# Tuning a helical minibinder against a DUF4890 protein

The target is a DUF4890 domain-containing protein from Weeksellaceae: MKKFIIAALLSVGTYAVAQQTPSMPERKAMMEQKKAEMERARAVKQQQHLAEMQKSLNLTEQQMNKIRVMQQRQMEERKAQLEKNREMQKDRLQAMKLKQQQKEAEMKSILTPEQFAKWQENRQKMMAQRQAKMRSSAEGMKMKRHGMHKKMDLQKKP

The starting binder has 64 residues: MTYYELLFKEEALELIAEYKSQKDPDDADDYFNESLESALDIAKELGVSEELVYDVFYKEVILN

Modelled complex:
């Protein structure tokens, strides 16, 4: 009975939706929804942690208000640090683009057009292979992550 | 995939790895929003379409 019409119809409908890759607008909407969910979750957790602190320490209303003010200041400081980190990232990317353009110009002057095209193709193949390996190995990602600048800017100053 | 698209993807995968490595749930919520915003900025700086940003994040955050 459950393998008859209803199960088949529900499976086909549900399965078809689950199998399709969402369109770009749908993927964007999913990311925005997740972003909103994370913001909401953060607000709830902050309120819960504050309520737990009040109960544990028997805080007065005046102490609670001072803590709320302190938390708001910490949030603004975090936002300011993130903005500074984004400006540093922008500067790093601009410098990296310039360095890469200089390297490409030098390679182009050394190599024939055919050799230069092959060099670019090989470079892109190596990058793609490295990225595929990063996804299939958490250890590969850890090694890459620790080799540079990002750990200091994103993690250490929450 | 162009060189800059591959470069963007490498940066985005590193951001997502940082987000996923957060063990404190309070930090993890902040890291997702920050990672997505940072990836959008990187794509803009590298001249890469935001379509690639949402494609990478969908595949790495929703599917994985």
């Amino acid at each position: 009975m459950k393998k008859f019409i209803i199960a088949a119809l529900l499976s086909v409908g549900t399965y078809a939706v689950a199998q399709q890759t969402p369109s770009m607008p749908e993927r964007k909407a999913m990311m925005e929804q997740k972003k909103a969910e994370m913001e909401r979750a953060r607000a709830v957790k902050q309120q819960q942690h504050l309520a737990e602190m009040q109960k544990s320490l028997n805080l007065t209303e005046q102490q609670m208000n001072k803590i709320r003010v302190m938390q708001q200041r910490q949030m603004e400081e975090r936002k300011a640090q993130l903005e500074k980190n984004r400006e540093m990232q922008k500067d790093r990317l601009q410098a990296m683009k310039l360095k890469q353009q200089q390297k490409e110009a030098e390679m182009k002057s050394i190599l024939t057009p055919e050799q230069f095209a092959k060099w670019q193709e090989n470079r892109q193949k190596m990058m793609a292979q490295r990225q595929a390996k990063m996804r299939s190995s958490a250890e590969g990602m850890k090694m890459k992550r620790h080799g540079m600048h990002k750990k200091m800017d994103l993690q250490k100053k929450p | 995939m162009t060189y800059y698209e591959l470069l963007f993807k490498e940066e985005a995968l590193e951001l997502i790895a940082e987000y996923k490595s957060q063990k404190d749930p309070d930090d993890a919520d902040d890291y997702f929003n920050e990672s997505l915003e940072s990836a959008l900025d990187i794509a803009k700086e590298l001249g890469v379409s935001e379509e690639l940003v949402y494609d990478v994040f969908y595949k790495e955050v929703i599917l994985n």

The site is mostly helical and rich in lysine, arginine and methionine. Binder helix 1 lies against target residues from Arg92 to Gln100 and from Arg123 to Arg135. Helix 2 meets the stretches around target Met38 and Arg86, while helix 3 covers target Pro22 to Met31. Every structure and binding effect described here is computed, not measured.

Each candidate is compared with the working design, the best so far, and its swaps carry forward only if it takes that place.

## Tyrosines and acidic side chains

The first candidate is Y3F. Binder Tyr3 rests against target Gln100, Arg123 and Met127, and hydrogen-bonds to Gln100. Predicted binding is essentially unchanged. Phenylalanine loses that bond but keeps the packing and adds a backbone hydrogen bond to target Gln124, so the hydroxyl seems dispensable.

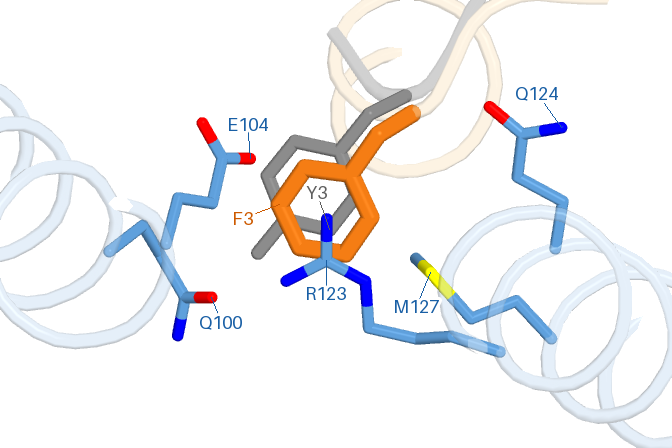
Y3F, with the old side chain gray, the new one orange, and target residues including Gln100, Arg123 and Met127 blue. These views use one predicted model apiece and draw its polar contacts as dashes; only those that persist from model to model count as bonds in the text.

Next come Y4S, E18P and E37D. Binder Tyr4 only grazes the target, Glu18 has no lasting contact, and Glu37 forms salt bridges with target Lys35 and Arg86. The predicted effect is neutral. The shorter aspartate holds only Lys35, suggesting that the Arg86 bridge can be spared here.

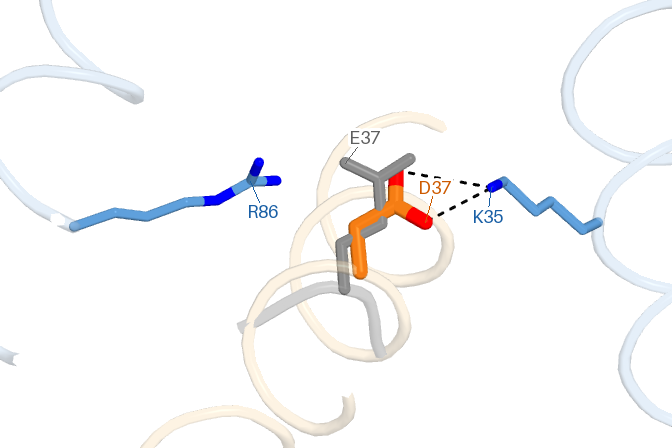
E37D beside target Lys35 and Arg86.

Y54G removes a binder ring that lies across target Met24, Lys28 and Met31. Predicted binding is sharply reduced. Glycine merely brushes target Arg27; the likely costs are lost nonpolar packing and a floppier helix.

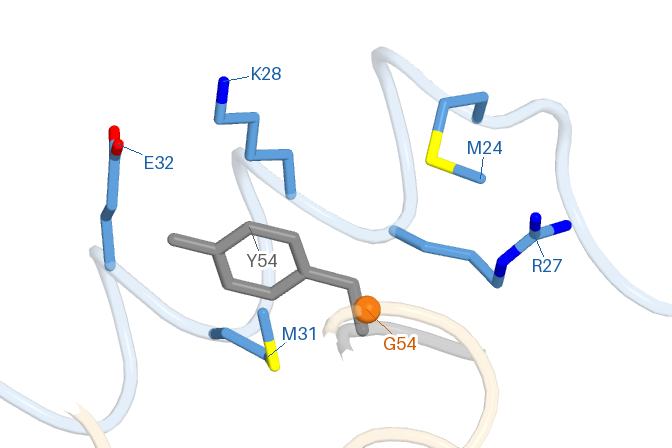
Y54G with target Met24, Arg27, Lys28 and Met31.

E10I, D29N and D55V neutralize binder acids that pair with target Arg130, Lys45 and Arg27, respectively. The predicted effect is strongly negative. No reliable bound arrangement emerges, so new contacts cannot be read. Shedding negative charge against so basic a site is a plausible cause.

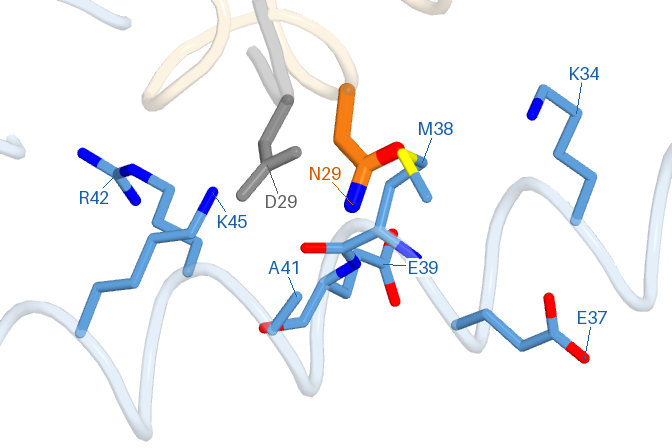
D29N, overlaid on the earlier pose, near target Met38, Arg42 and Lys45.

## The start of helix 2

D27T replaces binder Asp27, which has no consistent partner on the target. This candidate is predicted to bind more tightly and becomes the working design. Threonine settles against target Arg78, and binder Tyr19 reaches target Met38. The added packing may outweigh the salt bridges lost elsewhere.

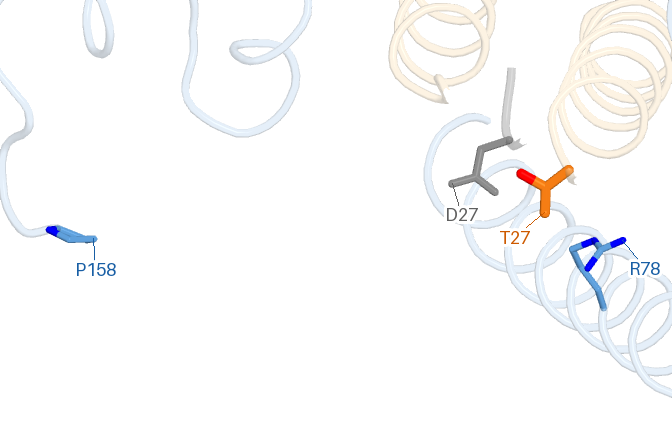
D27T with target Arg78 and Pro158.

T27F puts a large ring in place of that threonine beside target Arg78. Predicted binding is reduced. Phenylalanine still touches Arg78, but binder Tyr19 leaves target Met38, so the bulk may disturb how neighbouring residues sit.

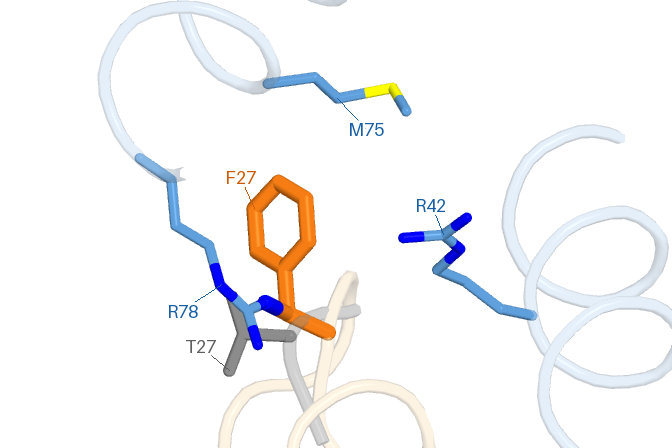
T27F among target Arg42, Met75 and Arg78.

## Helix 1 and the surrounding salt bridges

Binder Glu11 forms a salt bridge with target Arg92, and E11L makes it nonpolar. The predicted effect is negative. The binder shifts, with leucine touching target Met152 instead, which suggests that the charge pair helps position helix 1.

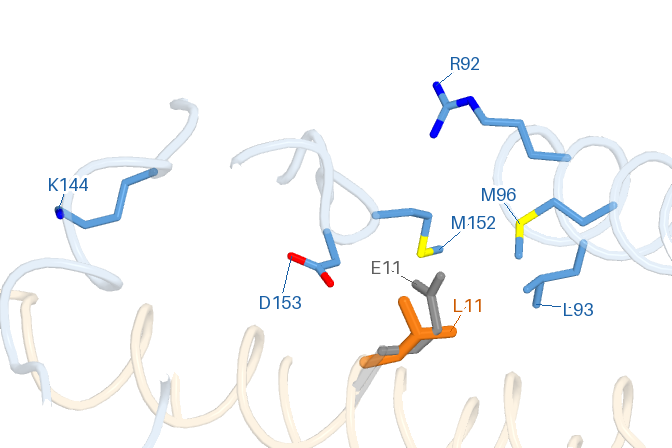
E11L with target Arg92, Leu93 and Met152.

L7F, L13F and E60Q arrive together. Binder Leu7 contacts target Met96 and Met127, Leu13 skims target Met134 and Arg135, and Glu60 pairs with that arginine. The combination is predicted to bind more weakly. Phe7 adds target Leu93 and Phe13 leans on Arg135, but Gln60 has no stable partner. Either the missing charge or the bulkier rings could be responsible.

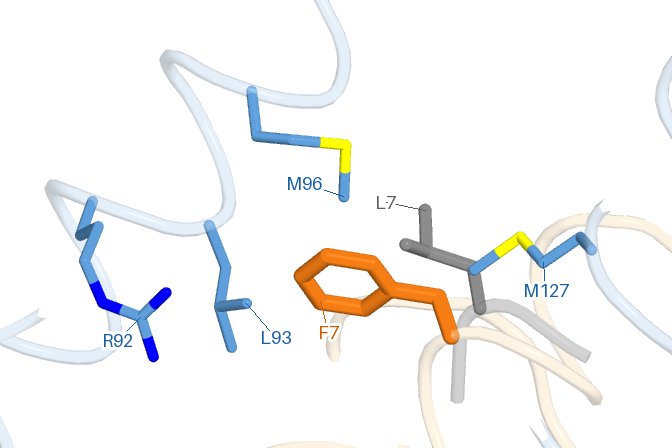
L7F near target Leu93, Met96 and Met127.

K9T changes a binder lysine that touches target Gln131 and sits near the like charge of target Arg135. Predicted binding holds level. Threonine keeps the Gln131 contact, and any repulsion it relieves is probably minor.

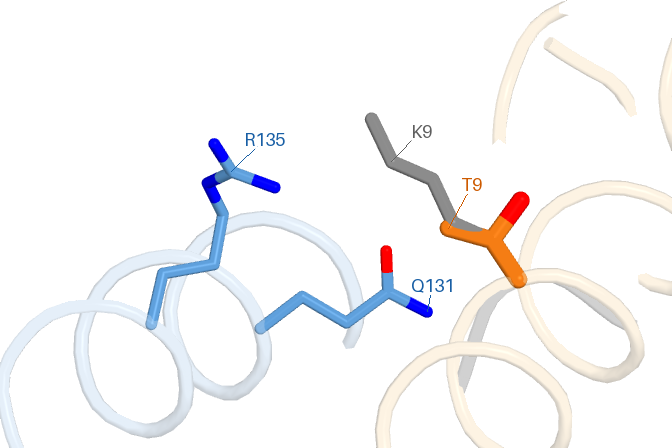
K9T beside target Gln131 and Arg135.

Y3G takes away the binder ring lying on target Gln100, Arg123 and Met127. Predicted binding is reduced. Glycine hardly reaches the target, and binder Leu6 and Leu7 also lose contacts. Since phenylalanine is tolerated here, the ring appears to be the useful part.

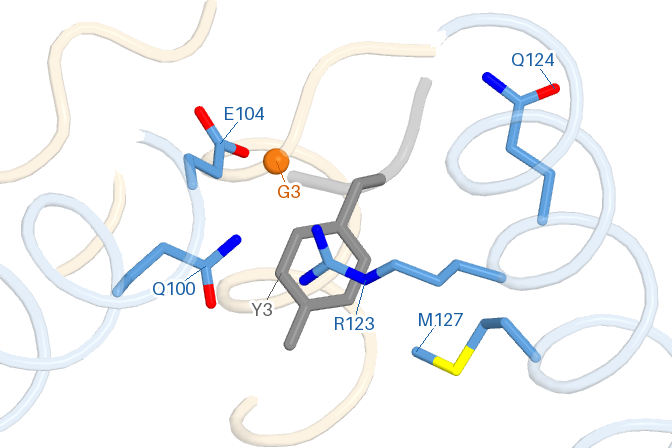
Y3G with target Gln100, Arg123 and Met127.

E11G, D30W and E60S replace binder acids paired with target Arg92, Arg78 and Arg135, respectively; Asp30 also touches target Lys79. This candidate is predicted to bind far more weakly. Tryptophan spreads over target Met75, Lys79 and Leu82, while Gly11 and Ser60 make little or no contact. The new packing apparently cannot repay the lost charge pairs, though no single swap can be blamed.

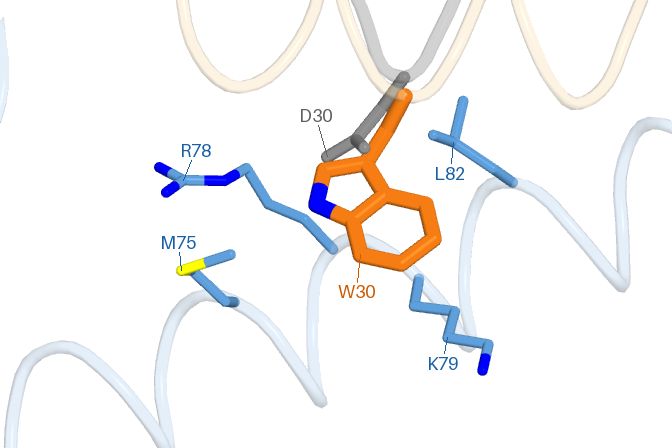
D30W among target Met75, Arg78, Lys79 and Leu82.

L6H alters binder Leu6, which nestles against target Gln124, Met127 and Ala128 and has a backbone hydrogen bond with Gln131. The predicted effect is negligible. Histidine keeps Met127 and Ala128 and hydrogen-bonds to Gln131, perhaps an even trade.

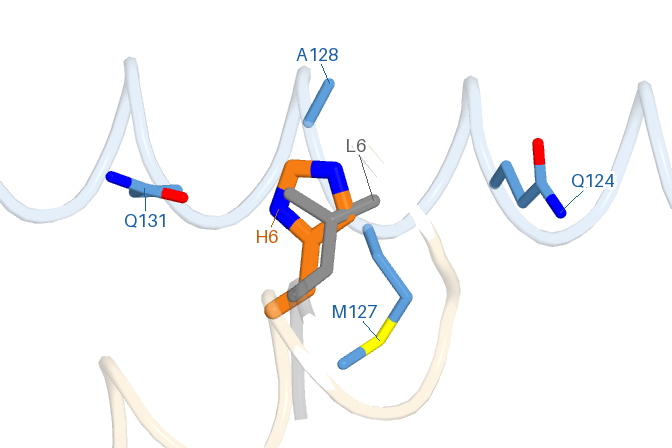
L6H with target Gln124, Met127, Ala128 and Gln131.

## Along helix 2 and across to its neighbours

E34Y replaces binder Glu34, which touches target Leu82 and forms a salt bridge with Arg86. Predicted binding is improved, and the swap joins the working design. Tyrosine lies along target Leu82, Asn85 and Arg86, while binder Asp26 gains polar bonds to target Arg42 and Gln46. A ring probably suits this patch because it can cover both the leucine and the arginine's hydrocarbon stem.

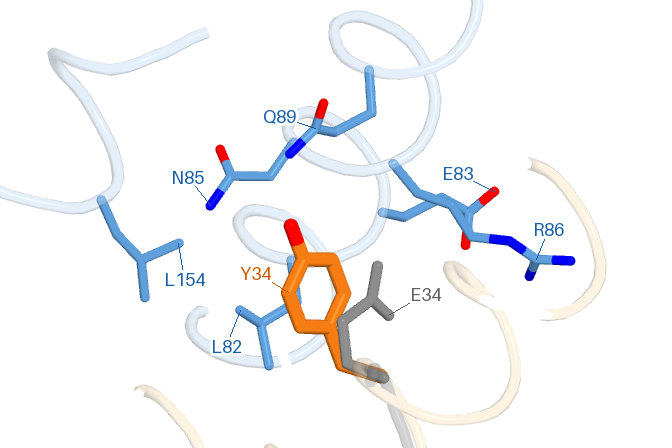
E34Y against target Leu82, Asn85 and Arg86.

Another candidate combines E10K, A17I and Y34W. Binder Glu10 pairs with target Arg130 and touches Met134, Ala17 has no regular partner, and Tyr34 covers the patch just described. Predicted binding is about the same. Lys10 and Ile17 make no lasting contact, while tryptophan rests on target Leu82 and hydrogen-bonds to its backbone. The Arg130 bridge may be optional, or its loss may be offset.

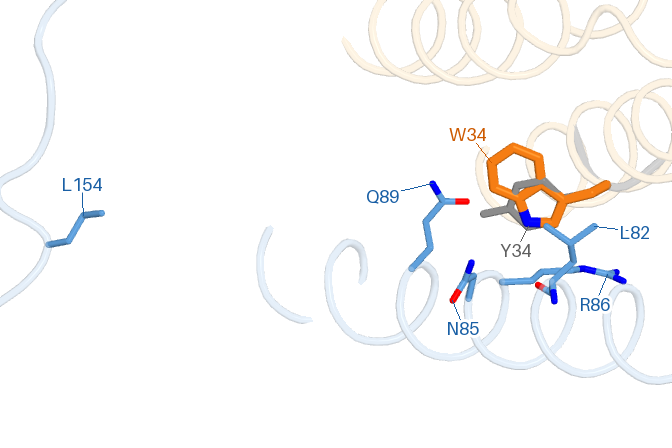
Y34W with target Leu82, Asn85 and Arg86.

L6I reshapes the binder leucine beside target Gln124, Met127, Ala128 and Gln131. Again the predicted effect is neutral. Isoleucine retains only Gln124 and Met127; together with the histidine result, this points to a forgiving position.

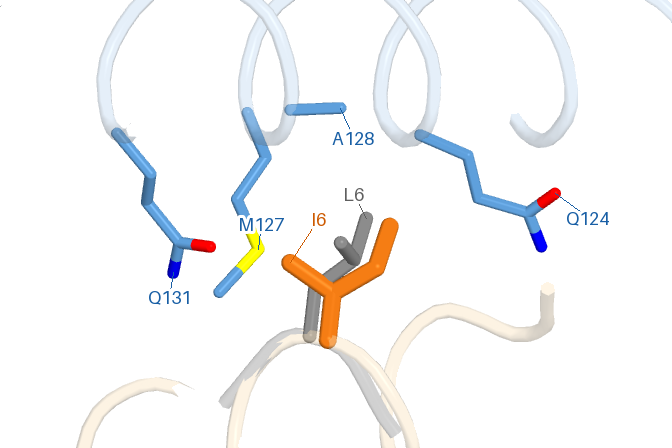
L6I near target Gln124, Met127, Ala128 and Gln131.

Y19I, L46V and E51A shrink binder residues that touch target Met38, Leu93 and Met24, respectively. Predicted binding falls steeply. The binder moves, and Ile19 no longer reaches Met38. Val46 and Ala51 keep their partners, with Val46 adding a backbone hydrogen bond to target Lys97. The lost tyrosine is a reasonable suspect, but it is not tested alone.

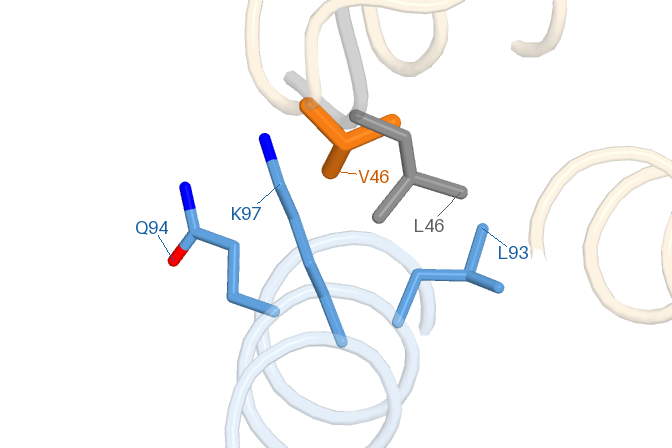
L46V, with the old binder overlaid on the new pose, beside target Leu93, Gln94 and Lys97.

Y4V, D29A and E45V make the binder less polar. Its Tyr4 contacts target Gln100 and Glu104, and its Asp29 touches target Met38 and Glu39 while pairing with Arg42. Its Glu45 lies on target Leu93 and Gln94, with a backbone hydrogen bond to Lys97. The predicted effect is positive, and all three swaps are kept. Val4 leaves the interface, Ala29 stays against Met38 and Arg42, and Val45 adds target Lys90 to the glutamate's contacts. Better nonpolar packing, or removing an acid beside target Glu39, could explain the gain, but the credit cannot be divided.

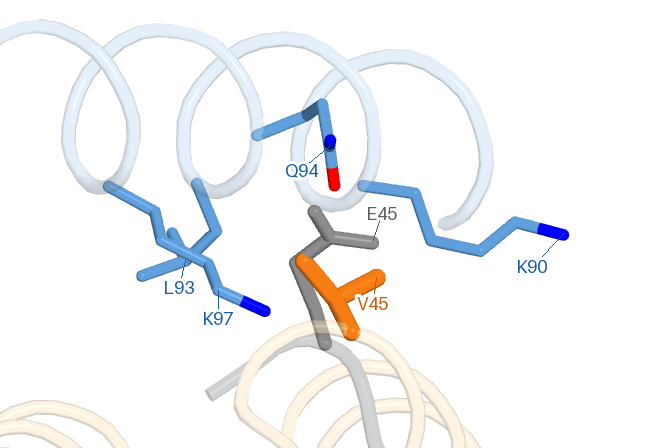
E45V among target Lys90, Leu93, Gln94 and Lys97.

## The whole interface

The best design carries Y4V, D27T, D29A, E34Y and E45V, and is predicted to bind much more tightly than the start: MTYVELLFKEEALELIAEYKSQKDPDTAADYFNYSLESALDIAKVLGVSEELVYDVFYKEVILN

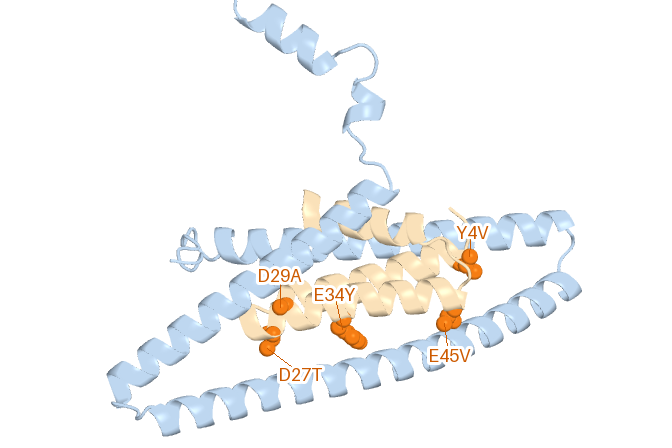
The final complex, with the target pale blue, the binder pale orange and the side chains that differ from the start as orange spheres.

The predictions favor aromatic rings laid across this target's long side chains. Binder position 54 benefits from tyrosine against target Met24 and Met31, position 3 takes tyrosine or phenylalanine, and position 34 prefers tyrosine to glutamate. At position 27, compact threonine does better than either aspartate or phenylalanine. Grouped swaps give less direct support to binder Tyr19, Ala29 and Val45, while positions 6 and 9 allow some variety.

They also favor acids facing the target's arginines, most clearly binder Glu11 opposite target Arg92, and possibly binder Asp30 and Glu60. Some salt bridges can be traded for packing. The moves to avoid are stripping several arginine-paired acids at once, cutting interface rings down to glycine, and assuming that a bigger side chain makes a better contact.